# Design review: a nanobody against an AMIN domain-containing protein

This site asks a binder to cover hydrophobic strand surface while accommodating the charges around it: an aspartate on a short helix, and nearby lysine and arginine side chains. Covering nonpolar surface is generally favorable, but taking water away from a charge has a cost. The target is an AMIN domain-containing protein from Betaproteobacteria, and the binder is a nanobody (VHH).

Target sequence: MTIRSAFAFAAALALPLASHAADPVKIEIFLGGQLKQSVTLVGPNASARFTPHEMPDTTLELRLIAPEPVILEMKETAGQGAGSEAIGRIKLVSAGSSVAVADIKGNRFHNPYVLVRKD

Starting nanobody: EVQLVESGGGLVQPGGSLRLSCAASGFTISDYDMSWVRQAPGKGLEWIGRIFNRGKTYYNPSLKSLVTISRDNSKNTLYLQMNSLRAEDTATYYCARIVRDDGYVTMIWGQGTTVTVSS

Predicted starting complex, target first:
Amino acid sequence: MTIRSAFAFAAALALPLASHAADPVKIEIFLGGQLKQSVTLVGPNASARFTPHEMPDTTLELRLIAPEPVILEMKETAGQGAGSEAIGRIKLVSAGSSVAVADIKGNRFHNPYVLVRKD
Amino acid sequence: EVQLVESGGGLVQPGGSLRLSCAASGFTISDYDMSWVRQAPGKGLEWIGRIFNRGKTYYNPSLKSLVTISRDNSKNTLYLQMNSLRAEDTATYYCARIVRDDGYVTMIWGQGTTVTVSS
């Protein structure tokens, strides 16, 4: 009962054709070990904006800057007023790669998320 | 060849203390920022804290009263001191080297050491 997946909006499936335009990038976001969001991004500059599971005052936005290697931009808006936004860039070179946003130098994230690449 | 080998895990009673070690080889530990993360059974990764190459430490606010990160540069070894342990601190604990590549962050981490807190 401690792990609850919020099924975030799965990205649209790529058409099952012999030549895909882009492979899906699948990201899980954890806080305190609890799954807060699953995100699928398809294609260049794909983005998703969402409120993570059980965090009603927080908005996260995840944007695919580059698919190879996977480079993401993550934005957190939490709370009110100036200083409520944080932005960080993350490289995830393979399936299973992970990054703690607290480890981004100079970061201003309010929460120590861990991102894991699943694809 | 960069390696991180965690040790010192085991069975401990609630309220007890334990010091974990992370022996580094293939690089000088004081040249990099280092972090500890953990994964409880059936859960995702949780960030514990970071030590900067210059020695300053930052901690996950939810854990800061329970943990202390230190290192011994002459032994090329990172430590995690844990006190007042609770059942929810049962997890596999990993150390990680933080690598910054053209403004992006990636992490190299070890195989982990398992801590079981059992009454």
């Amino acid at each position: 009962m401690t792990i609850r997946s919020a099924f975030a909006f799965a990205a649209a499936l790529a058409l099952p054709l012999a030549s895909h335009a882009a492979d899906p990038v699948k990201i899980e976001i954890f806080l305190g070990g609890q799954l807060k969001q699953s995100v699928t991004l398809v294609g260049p500059n794909a983005s998703a904006r969402f409120t993570p599971h059980e965090m009603p005052d927080t908005t996260l936005e995840l944007r695919l800057i580059a698919p190879e290697p996977v480079i993401l931009e993550m934005k957190e808006t939490a709370g009110q007023g100036a200083g409520s936004e944080a932005i960080g860039r993350i490289k995830l070179v393979s399936a299973g790669s992970s990054v703690a946003v607290a480890d981004i130098k100079g970061n201003r994230f309010h929460n120590p998320y861990v991102l894991v690449r699943k694809d | 060849e960069v390696q991180l080998v965690e040790s010192g895990g085991g069975l401990v009673q609630p309220g007890g203390s334990l010091r974990l070690s992370c022996a580094a080889s293939g690089f000088t530990i004081s040249d990099y920022d280092m972090s500890w993360v953990r994964q409880a059974p059936g859960k995702g990764l949780e960030w514990i804290g970071r030590i900067f190459n210059r020695g300053k430490t930052y901690y996950n606010p939810s854990l800061k009263s329970l943990v202390t990160i230190s290192r011994d540069n002459s032994k090329n070894t990172l430590y995690l001191q844990m006190n007042s342990l609770r059942a929810e601190d049962t997890a596999t604990y990993y150390c990680a080297r933080i690598v910054r590549d053209d403004g992006y962050v990636t992490m190299i981490w070890g195989q982990g050491t398992t801590v079981t807190v059992s009454s």

Numbering is sequential along each chain and follows no antibody scheme. All structures and outcomes here come from computation, and none from experiment.

In the starting model, nanobody Ser35, Trp47, Arg50 and Ile98 surround target Asp103. CDR3 lies across target Arg89, Lys91 and their hydrophobic neighbors, while the framework meets target Gly32, Gly33 and Val114. Each round makes substitutions in the parent sequence, the best nanobody so far, and is judged against it.

## Round 1: Arg100Leu/Tyr104His

In CDR3, Arg100 hydrogen-bonds to the backbone of target Asp103 and rests against Lys105, while nanobody Tyr104 covers target Ile71, Arg89 and Lys91. The double variant is predicted to bind far worse and is dropped. It has no reliable modelled pose, so the loss cannot be traced to a contact or to either substitution.

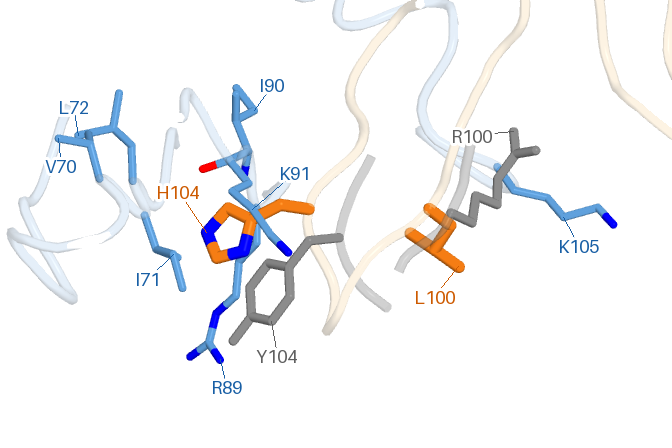
Arg100Leu/Tyr104His laid onto the parent's pose near target Ile71, Arg89, Lys91 and Lys105, with old side chains gray, new ones orange and target residues blue. Each close-up shows one of several predicted models, with close polar atoms joined by dashes; a bond that most other predictions lack is treated as absent in the text.

## Round 2: Ile98His

Ile98, at the start of CDR3, lies against target Asp103. Histidine is strongly disfavored by the calculation, and the complex cannot be placed with confidence. A flat, polar ring may fit poorly in the space that the branched aliphatic chain fills.

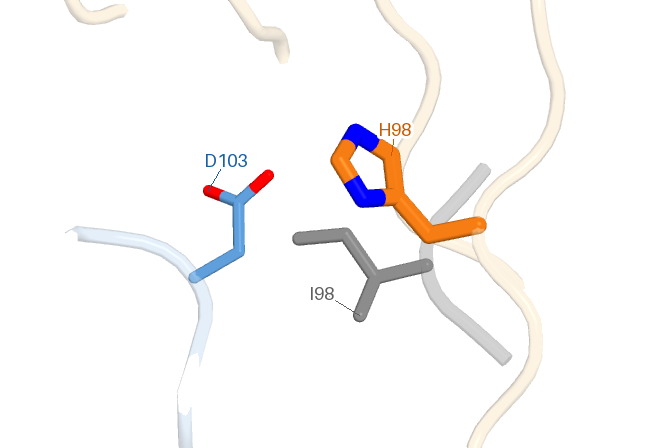
Ile98His beside target Asp103.

## Round 3: Arg50Ile

Arg50 in CDR2 packs against target Asp103, forms a salt bridge with it and hydrogen-bonds to the backbone of target Ala102. The isoleucine variant scores far below the parent sequence. No dependable pose emerges, but a short hydrocarbon can make neither polar interaction, which probably accounts for the loss.

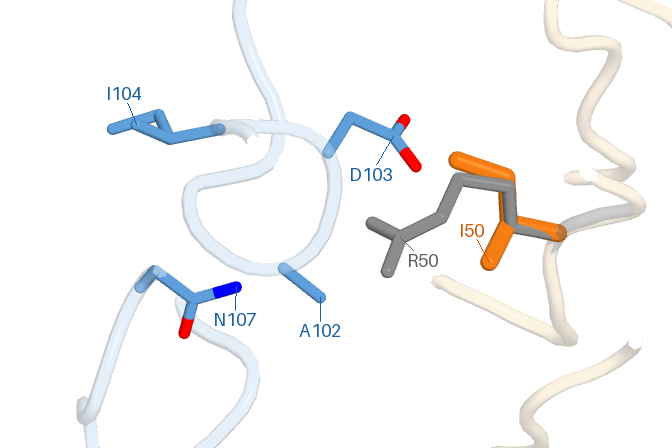
Arg50Ile laid onto the parent's pose, with target Ala102, Asp103, Ile104 and Asn107.

## Round 4: Phe52Asp

Phe52, also in CDR2, has no consistent contact with the target. Aspartate is predicted to bind far better, and Phe52Asp enters the parent sequence. Asp52 has no steady partner either, so direct contacts do not explain the gain. Longer-range attraction to target Lys105 or an effect on the loop's shape is possible.

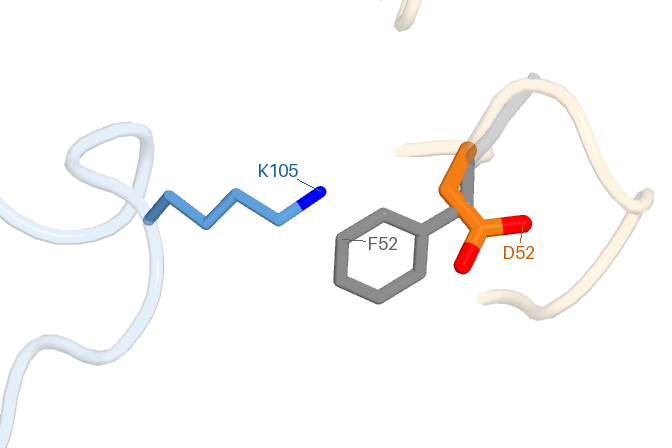
Phe52Asp with target Lys105.

## Round 5: Thr106Val

Thr106 in CDR3 leans on target Lys91. Valine scores about level with the parent sequence, so threonine stays. Val106 keeps the same contact, and nanobody Met107 gains one with target Ala100. The two side chains are similar in shape, which suggests that the threonine hydroxyl contributes little.

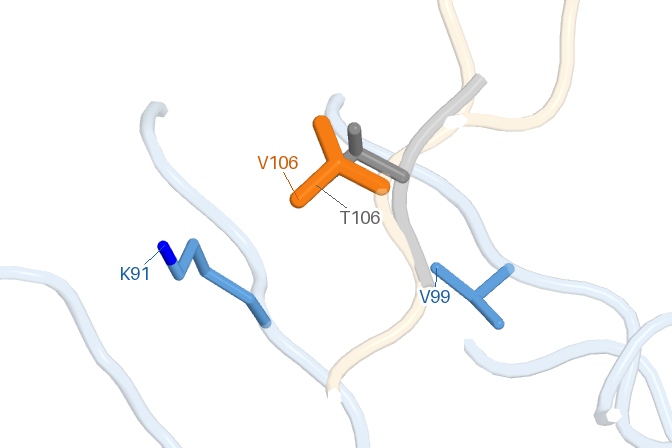
Thr106Val with target Lys91 and Val99.

## Round 6: Arg50Tyr/Gly103Glu

Arg50 engages the side chain of target Asp103 and the Ala102 backbone, whereas Gly103 in CDR3 only grazes target Arg89. The pair is computed to be highly unfavorable. Tyr50 still touches target Asp103 but makes neither polar interaction, and nanobody Trp47 loses its packing there. Glu103 forms no salt bridge with target Arg89. Losing the arginine is the likelier cause, given round 3, although neither substitution is tested alone.

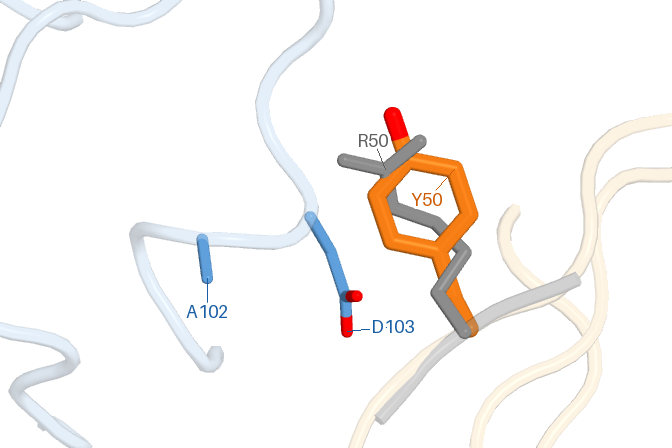
Arg50Tyr with target Ala102 and Asp103.

## Round 7: Tyr104Asp

In the current parent, Tyr104 rests on target Ile71 and Arg89. Aspartate leaves predicted binding essentially unchanged and is not adopted. It gives up target Ile71, forms a salt bridge with Arg89 and touches Lys91. Charge pairing appears to compensate for the lost ring packing.

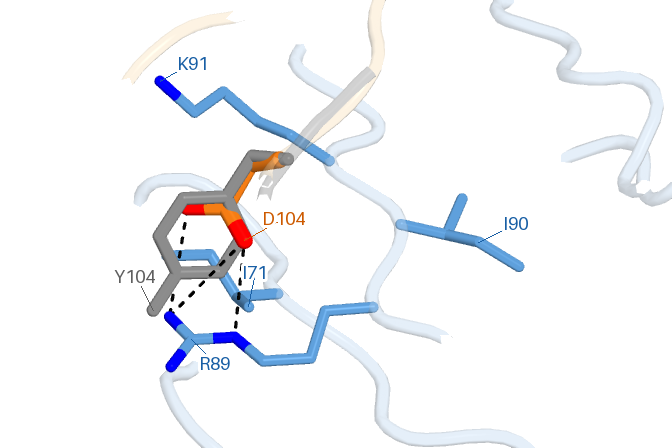
Tyr104Asp with target Ile71, Arg89, Ile90 and Lys91.

## Round 8: Tyr104Trp

The same tyrosine, over target Ile71 and Arg89, gives way to a larger ring. This variant is a poorer predicted binder. Trp104 retains both contacts and adds target Lys91, so the contacts alone do not account for the decline. The bulkier indole may be awkward to accommodate.

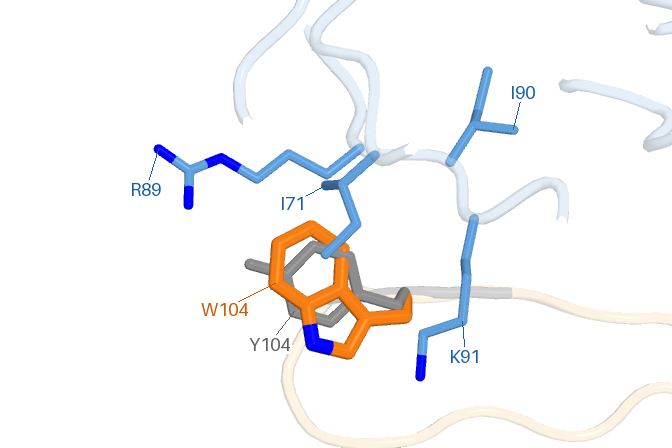
Tyr104Trp with target Ile71, Arg89, Ile90 and Lys91.

## Round 9: Tyr104Gln/Val105Ala

Tyr104 covers target Ile71 and Arg89, and its CDR3 neighbor Val105 sits against target Val99 and Ile104. The calculation disfavors the pair. Gln104 contacts target Arg89 and Lys91 but not Ile71, and Ala105 only brushes its surroundings. Reduced hydrophobic packing is a plausible cause, though the share of each substitution is unknown.

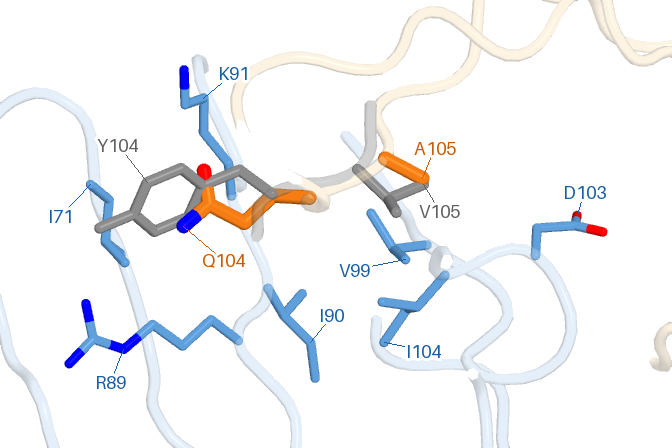
Tyr104Gln/Val105Ala with target Ile71, Arg89, Lys91, Val99 and Ile104.

## Round 10: Thr106Ser/Met107Ser

Toward the end of CDR3, Thr106 touches target Lys91 and Met107 touches target Val99. The double variant scores above the parent sequence, and both serines are carried forward. Ser106 keeps its contact, while Ser107 merely skims target Ser98 and Val99. Nanobody Trp47 and Val105 lose packing on target Asp103 and Val99, respectively. These losses do not explain a gain, but smaller side chains may let the CDR3 backbone settle more easily against the target.

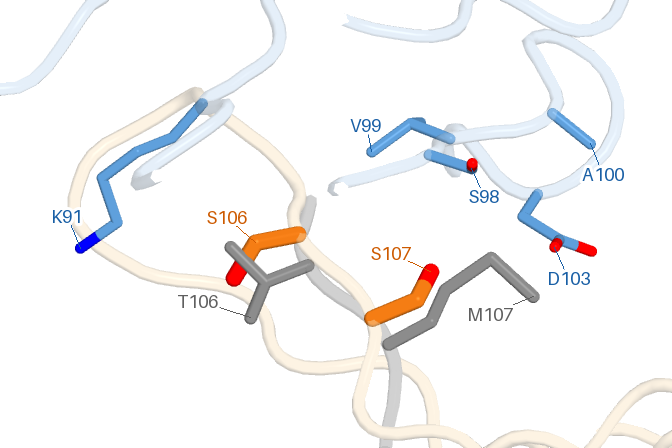
Thr106Ser/Met107Ser with target Lys91, Ser98 and Val99.

## Round 11: Arg100Tyr/Ser107Phe

Arg100 bonds to the backbone of target Asp103 and lies along Lys105, while nanobody Ser107 scarcely reaches target Ser98 and Val99. With both substitutions, the nanobody is predicted to bind worse. Tyr100 preserves the arginine's contacts, and Phe107 packs against target Val99, Ala100 and Asp103. Packing also increases elsewhere, but framework Trp109 loses its hydrogen bond to the backbone of target Ser98. One of the new rings may displace the end of the loop.

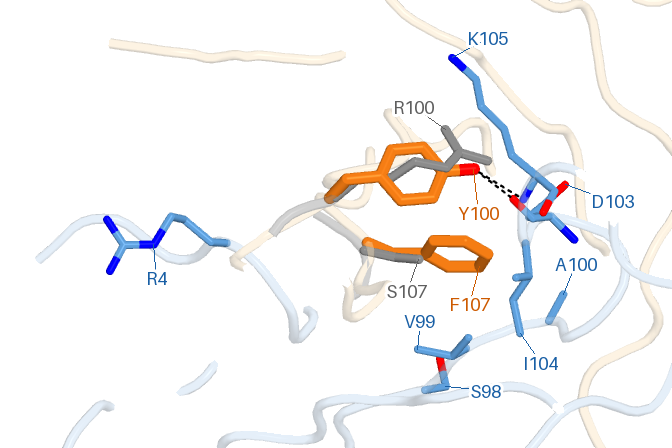
Arg100Tyr/Ser107Phe with target Ser98, Val99, Ala100, Asp103 and Lys105.

## Round 12: Ile98Lys

Ile98 offers target Asp103 a purely nonpolar contact. Lysine is computed to be unfavorable. It does form a salt bridge with the aspartate, but nanobody Arg100, Val105 and Trp109 lose hydrogen bonds to the target backbone at Asp103, Arg89 and Ser98, respectively. Making room for the new charge pair seems to pull CDR3 out of position.

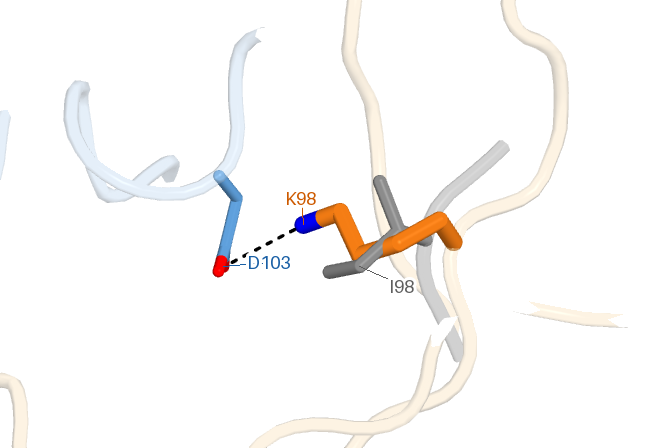
Ile98Lys beside target Asp103.

## Round 13: Ile98Glu

An acid now replaces the isoleucine that packs against target Asp103. The result is a far poorer predicted binder. Glu98 makes only a glancing contact with target Ala100. Nanobody Ser35 and Trp47 lose their hydrogen bonds to target Asp103, and Arg50 no longer packs against it. Repulsion between the carboxylates probably disrupts this cluster.

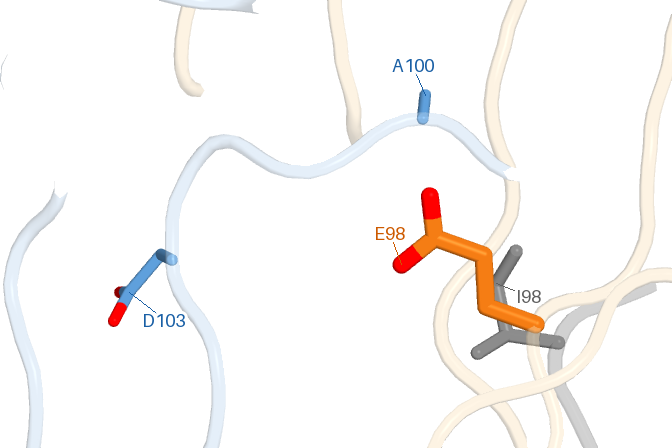
Ile98Glu with target Ala100 and Asp103.

## Round 14: Ser107Ala

Ser107 is in marginal contact with target Ser98 and Val99. The calculation finds little to choose between alanine and serine, and serine is retained. Ala107 makes the same light contacts, suggesting that small size matters more here than the hydroxyl does.

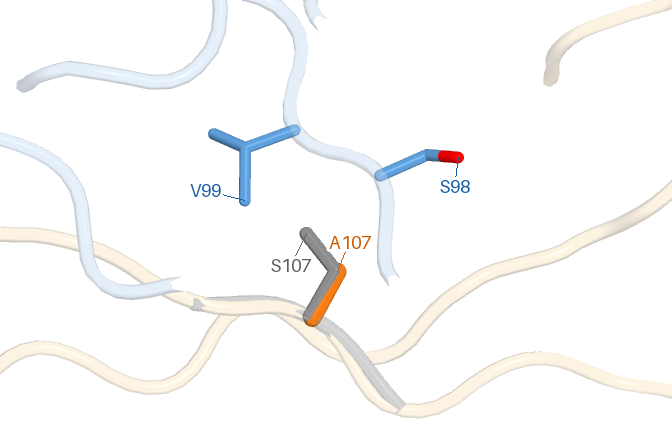
Ser107Ala with target Ser98 and Val99.

## Round 15: Ile98Met

Ile98, next to target Asp103, is exchanged for a longer, unbranched hydrophobic residue. Methionine scores below the parent sequence. It maintains the contact, and nanobody Ser107 gains a hydrogen bond to the backbone of target Ser98, so the contacts leave the decline unexplained. The stiffer, beta-branched isoleucine may support the loop better.

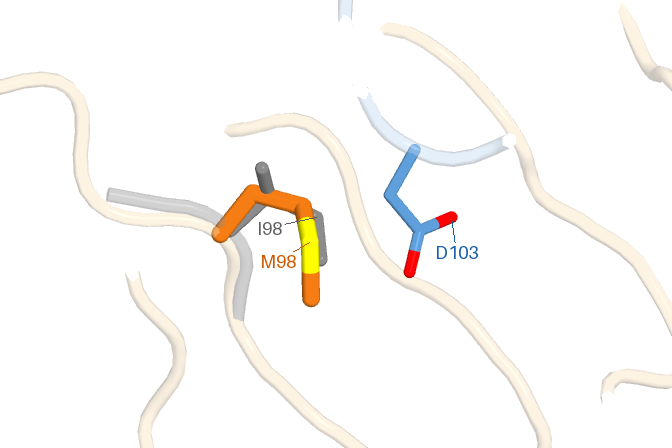
Ile98Met beside target Asp103.

## Round 16: Val105Lys

Val105 makes backbone-to-backbone hydrogen bonds with target Arg89 and Lys91, and its side chain meets target Ile104. The lysine variant is predicted to bind worse. It keeps those interactions and also reaches target Val99 and Asp103, but nanobody Arg100 loses its hold on target Asp103 and Lys105. The long cationic chain may crowd or repel that arginine.

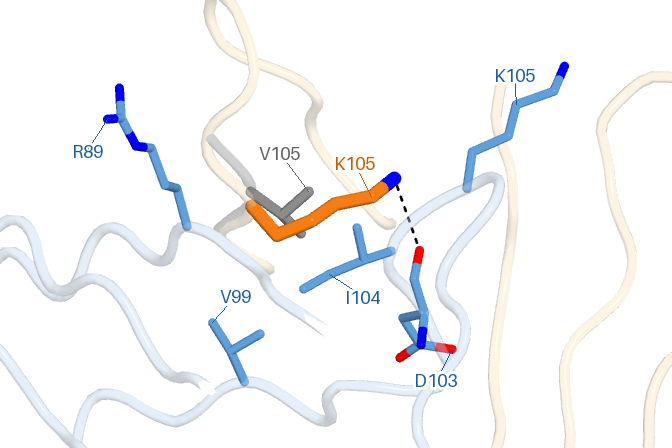
Nanobody Val105Lys with target Arg89, Val99, Asp103, Ile104 and Lys105.

## Round 17: Ile98His/Val105Glu

Ile98 and Val105 pack against target Asp103 and Ile104, respectively, with the valine also paired to the target backbone. Replacing both is strongly disfavored by the calculation. His98 finds no stable contact, Glu105 keeps only the backbone pairing, and nanobody Arg100 loses its contacts with target Asp103 and Lys105. Histidine alone causes a large loss in round 2, so the glutamate's own effect is uncertain.

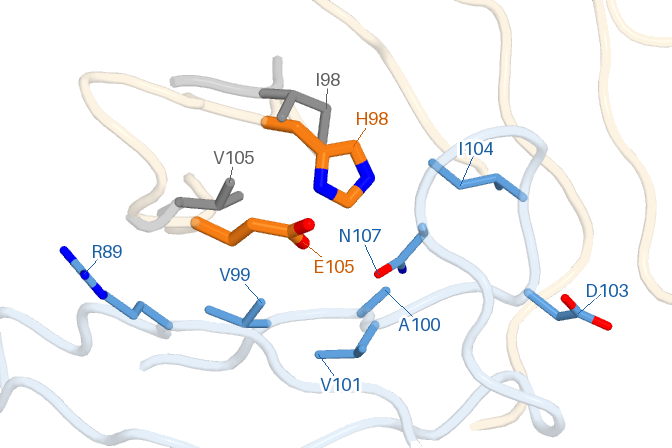
Ile98His/Val105Glu with target Arg89, Val99, Asp103 and Ile104.

## Round 18: Tyr104Phe

Tyr104 now spans target Ile71, Arg89, Ile90 and Lys91. With phenylalanine, the nanobody is predicted to bind about equally well, and tyrosine remains. The ring still covers target Ile71 and Arg89, and nanobody Val105 picks up target Val99. The phenolic hydroxyl appears dispensable.

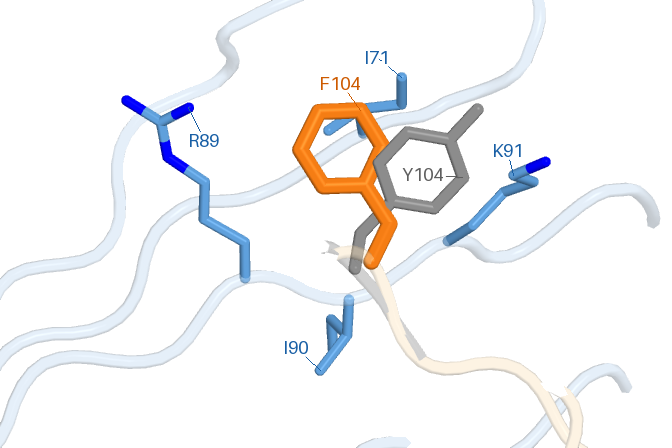
Tyr104Phe with target Ile71, Arg89, Ile90 and Lys91.

## Round 19: Arg100Tyr

Arg100, which bonds to the backbone of target Asp103 and rests on Lys105, is here replaced on its own. The substitution is computed to be favorable and is kept. Tyr100 both packs against target Lys105 and hydrogen-bonds to its backbone. Asp33 in CDR1 gains a salt bridge to that lysine and nanobody Val105 reaches target Ile90, although Arg50 loses its salt bridge with target Asp103.

Removing a neighboring positive charge while preserving packing may help the target lysine pair with Asp33. The result also points to Phe107 as the liability in round 11.

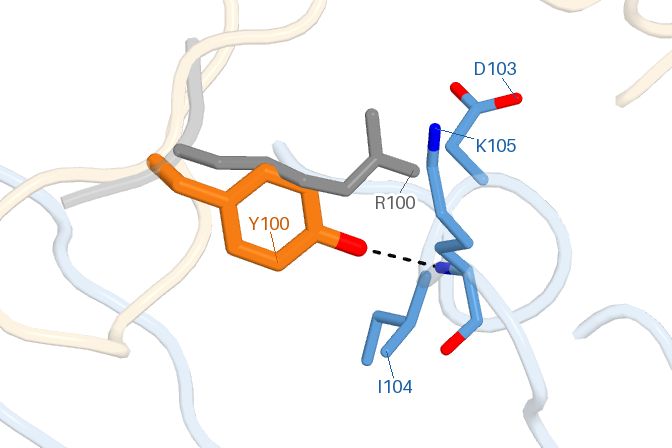
Arg100Tyr with target Asp103, Ile104 and Lys105.

## The best design and what the target wants

The best design carries Phe52Asp/Arg100Tyr/Thr106Ser/Met107Ser. It is predicted to bind far better than the starting nanobody, and its interface is modelled with confidence.

Final sequence: EVQLVESGGGLVQPGGSLRLSCAASGFTISDYDMSWVRQAPGKGLEWIGRIDNRGKTYYNPSLKSLVTISRDNSKNTLYLQMNSLRAEDTATYYCARIVYDDGYVSSIWGQGTTVTVSS

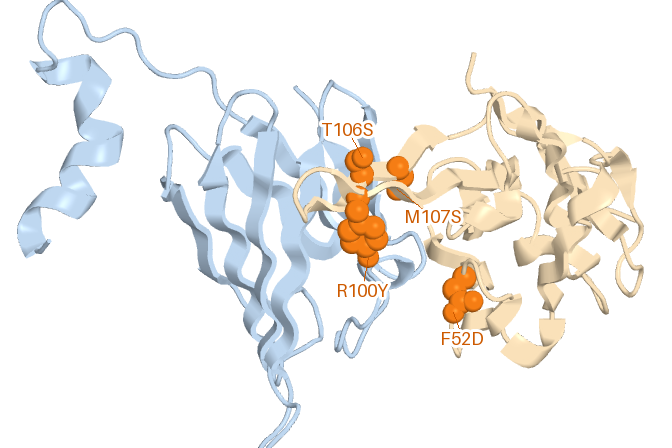
The whole final complex, with the target pale blue, the nanobody pale orange and the side chains that differ from the start as orange spheres.

The predictions favor a closely fitted surround for target Asp103: hydrogen bonds from nanobody Ser35 and Trp47, isoleucine at position 98, and arginine at 50. The arginine's value may lie in its reach and its bond to the target Ala102 backbone, since the best design lacks the salt bridge. Framework residues 44 to 47 and Trp109 also carry the modelled interface, but they and Ser35 are untested.

Toward the target's lysines, the predictions favor a less positive binder. Aspartate at nanobody position 52 gives the largest gain despite having no steady contact, and tyrosine is preferred to arginine at 100. Nanobody Asp33 and Asp101 pair with target Lys105 and Lys91, respectively.

Along the target strand from Arg89 to Lys91, the models favor backbone pairing with a compact hydrophobic valine at nanobody position 105. Position 104 accepts tyrosine, phenylalanine or aspartate. Serines at 106 and 107 are favored as a pair, and alanine serves about equally at 107.

The predictions argue against replacing nanobody Arg50 or Ile98, and against tryptophan at 104, lysine at 105 and phenylalanine at 107. In these models, extra packing or a new salt bridge is a poor trade when it comes with a net loss of hydrogen bonds to the target backbone.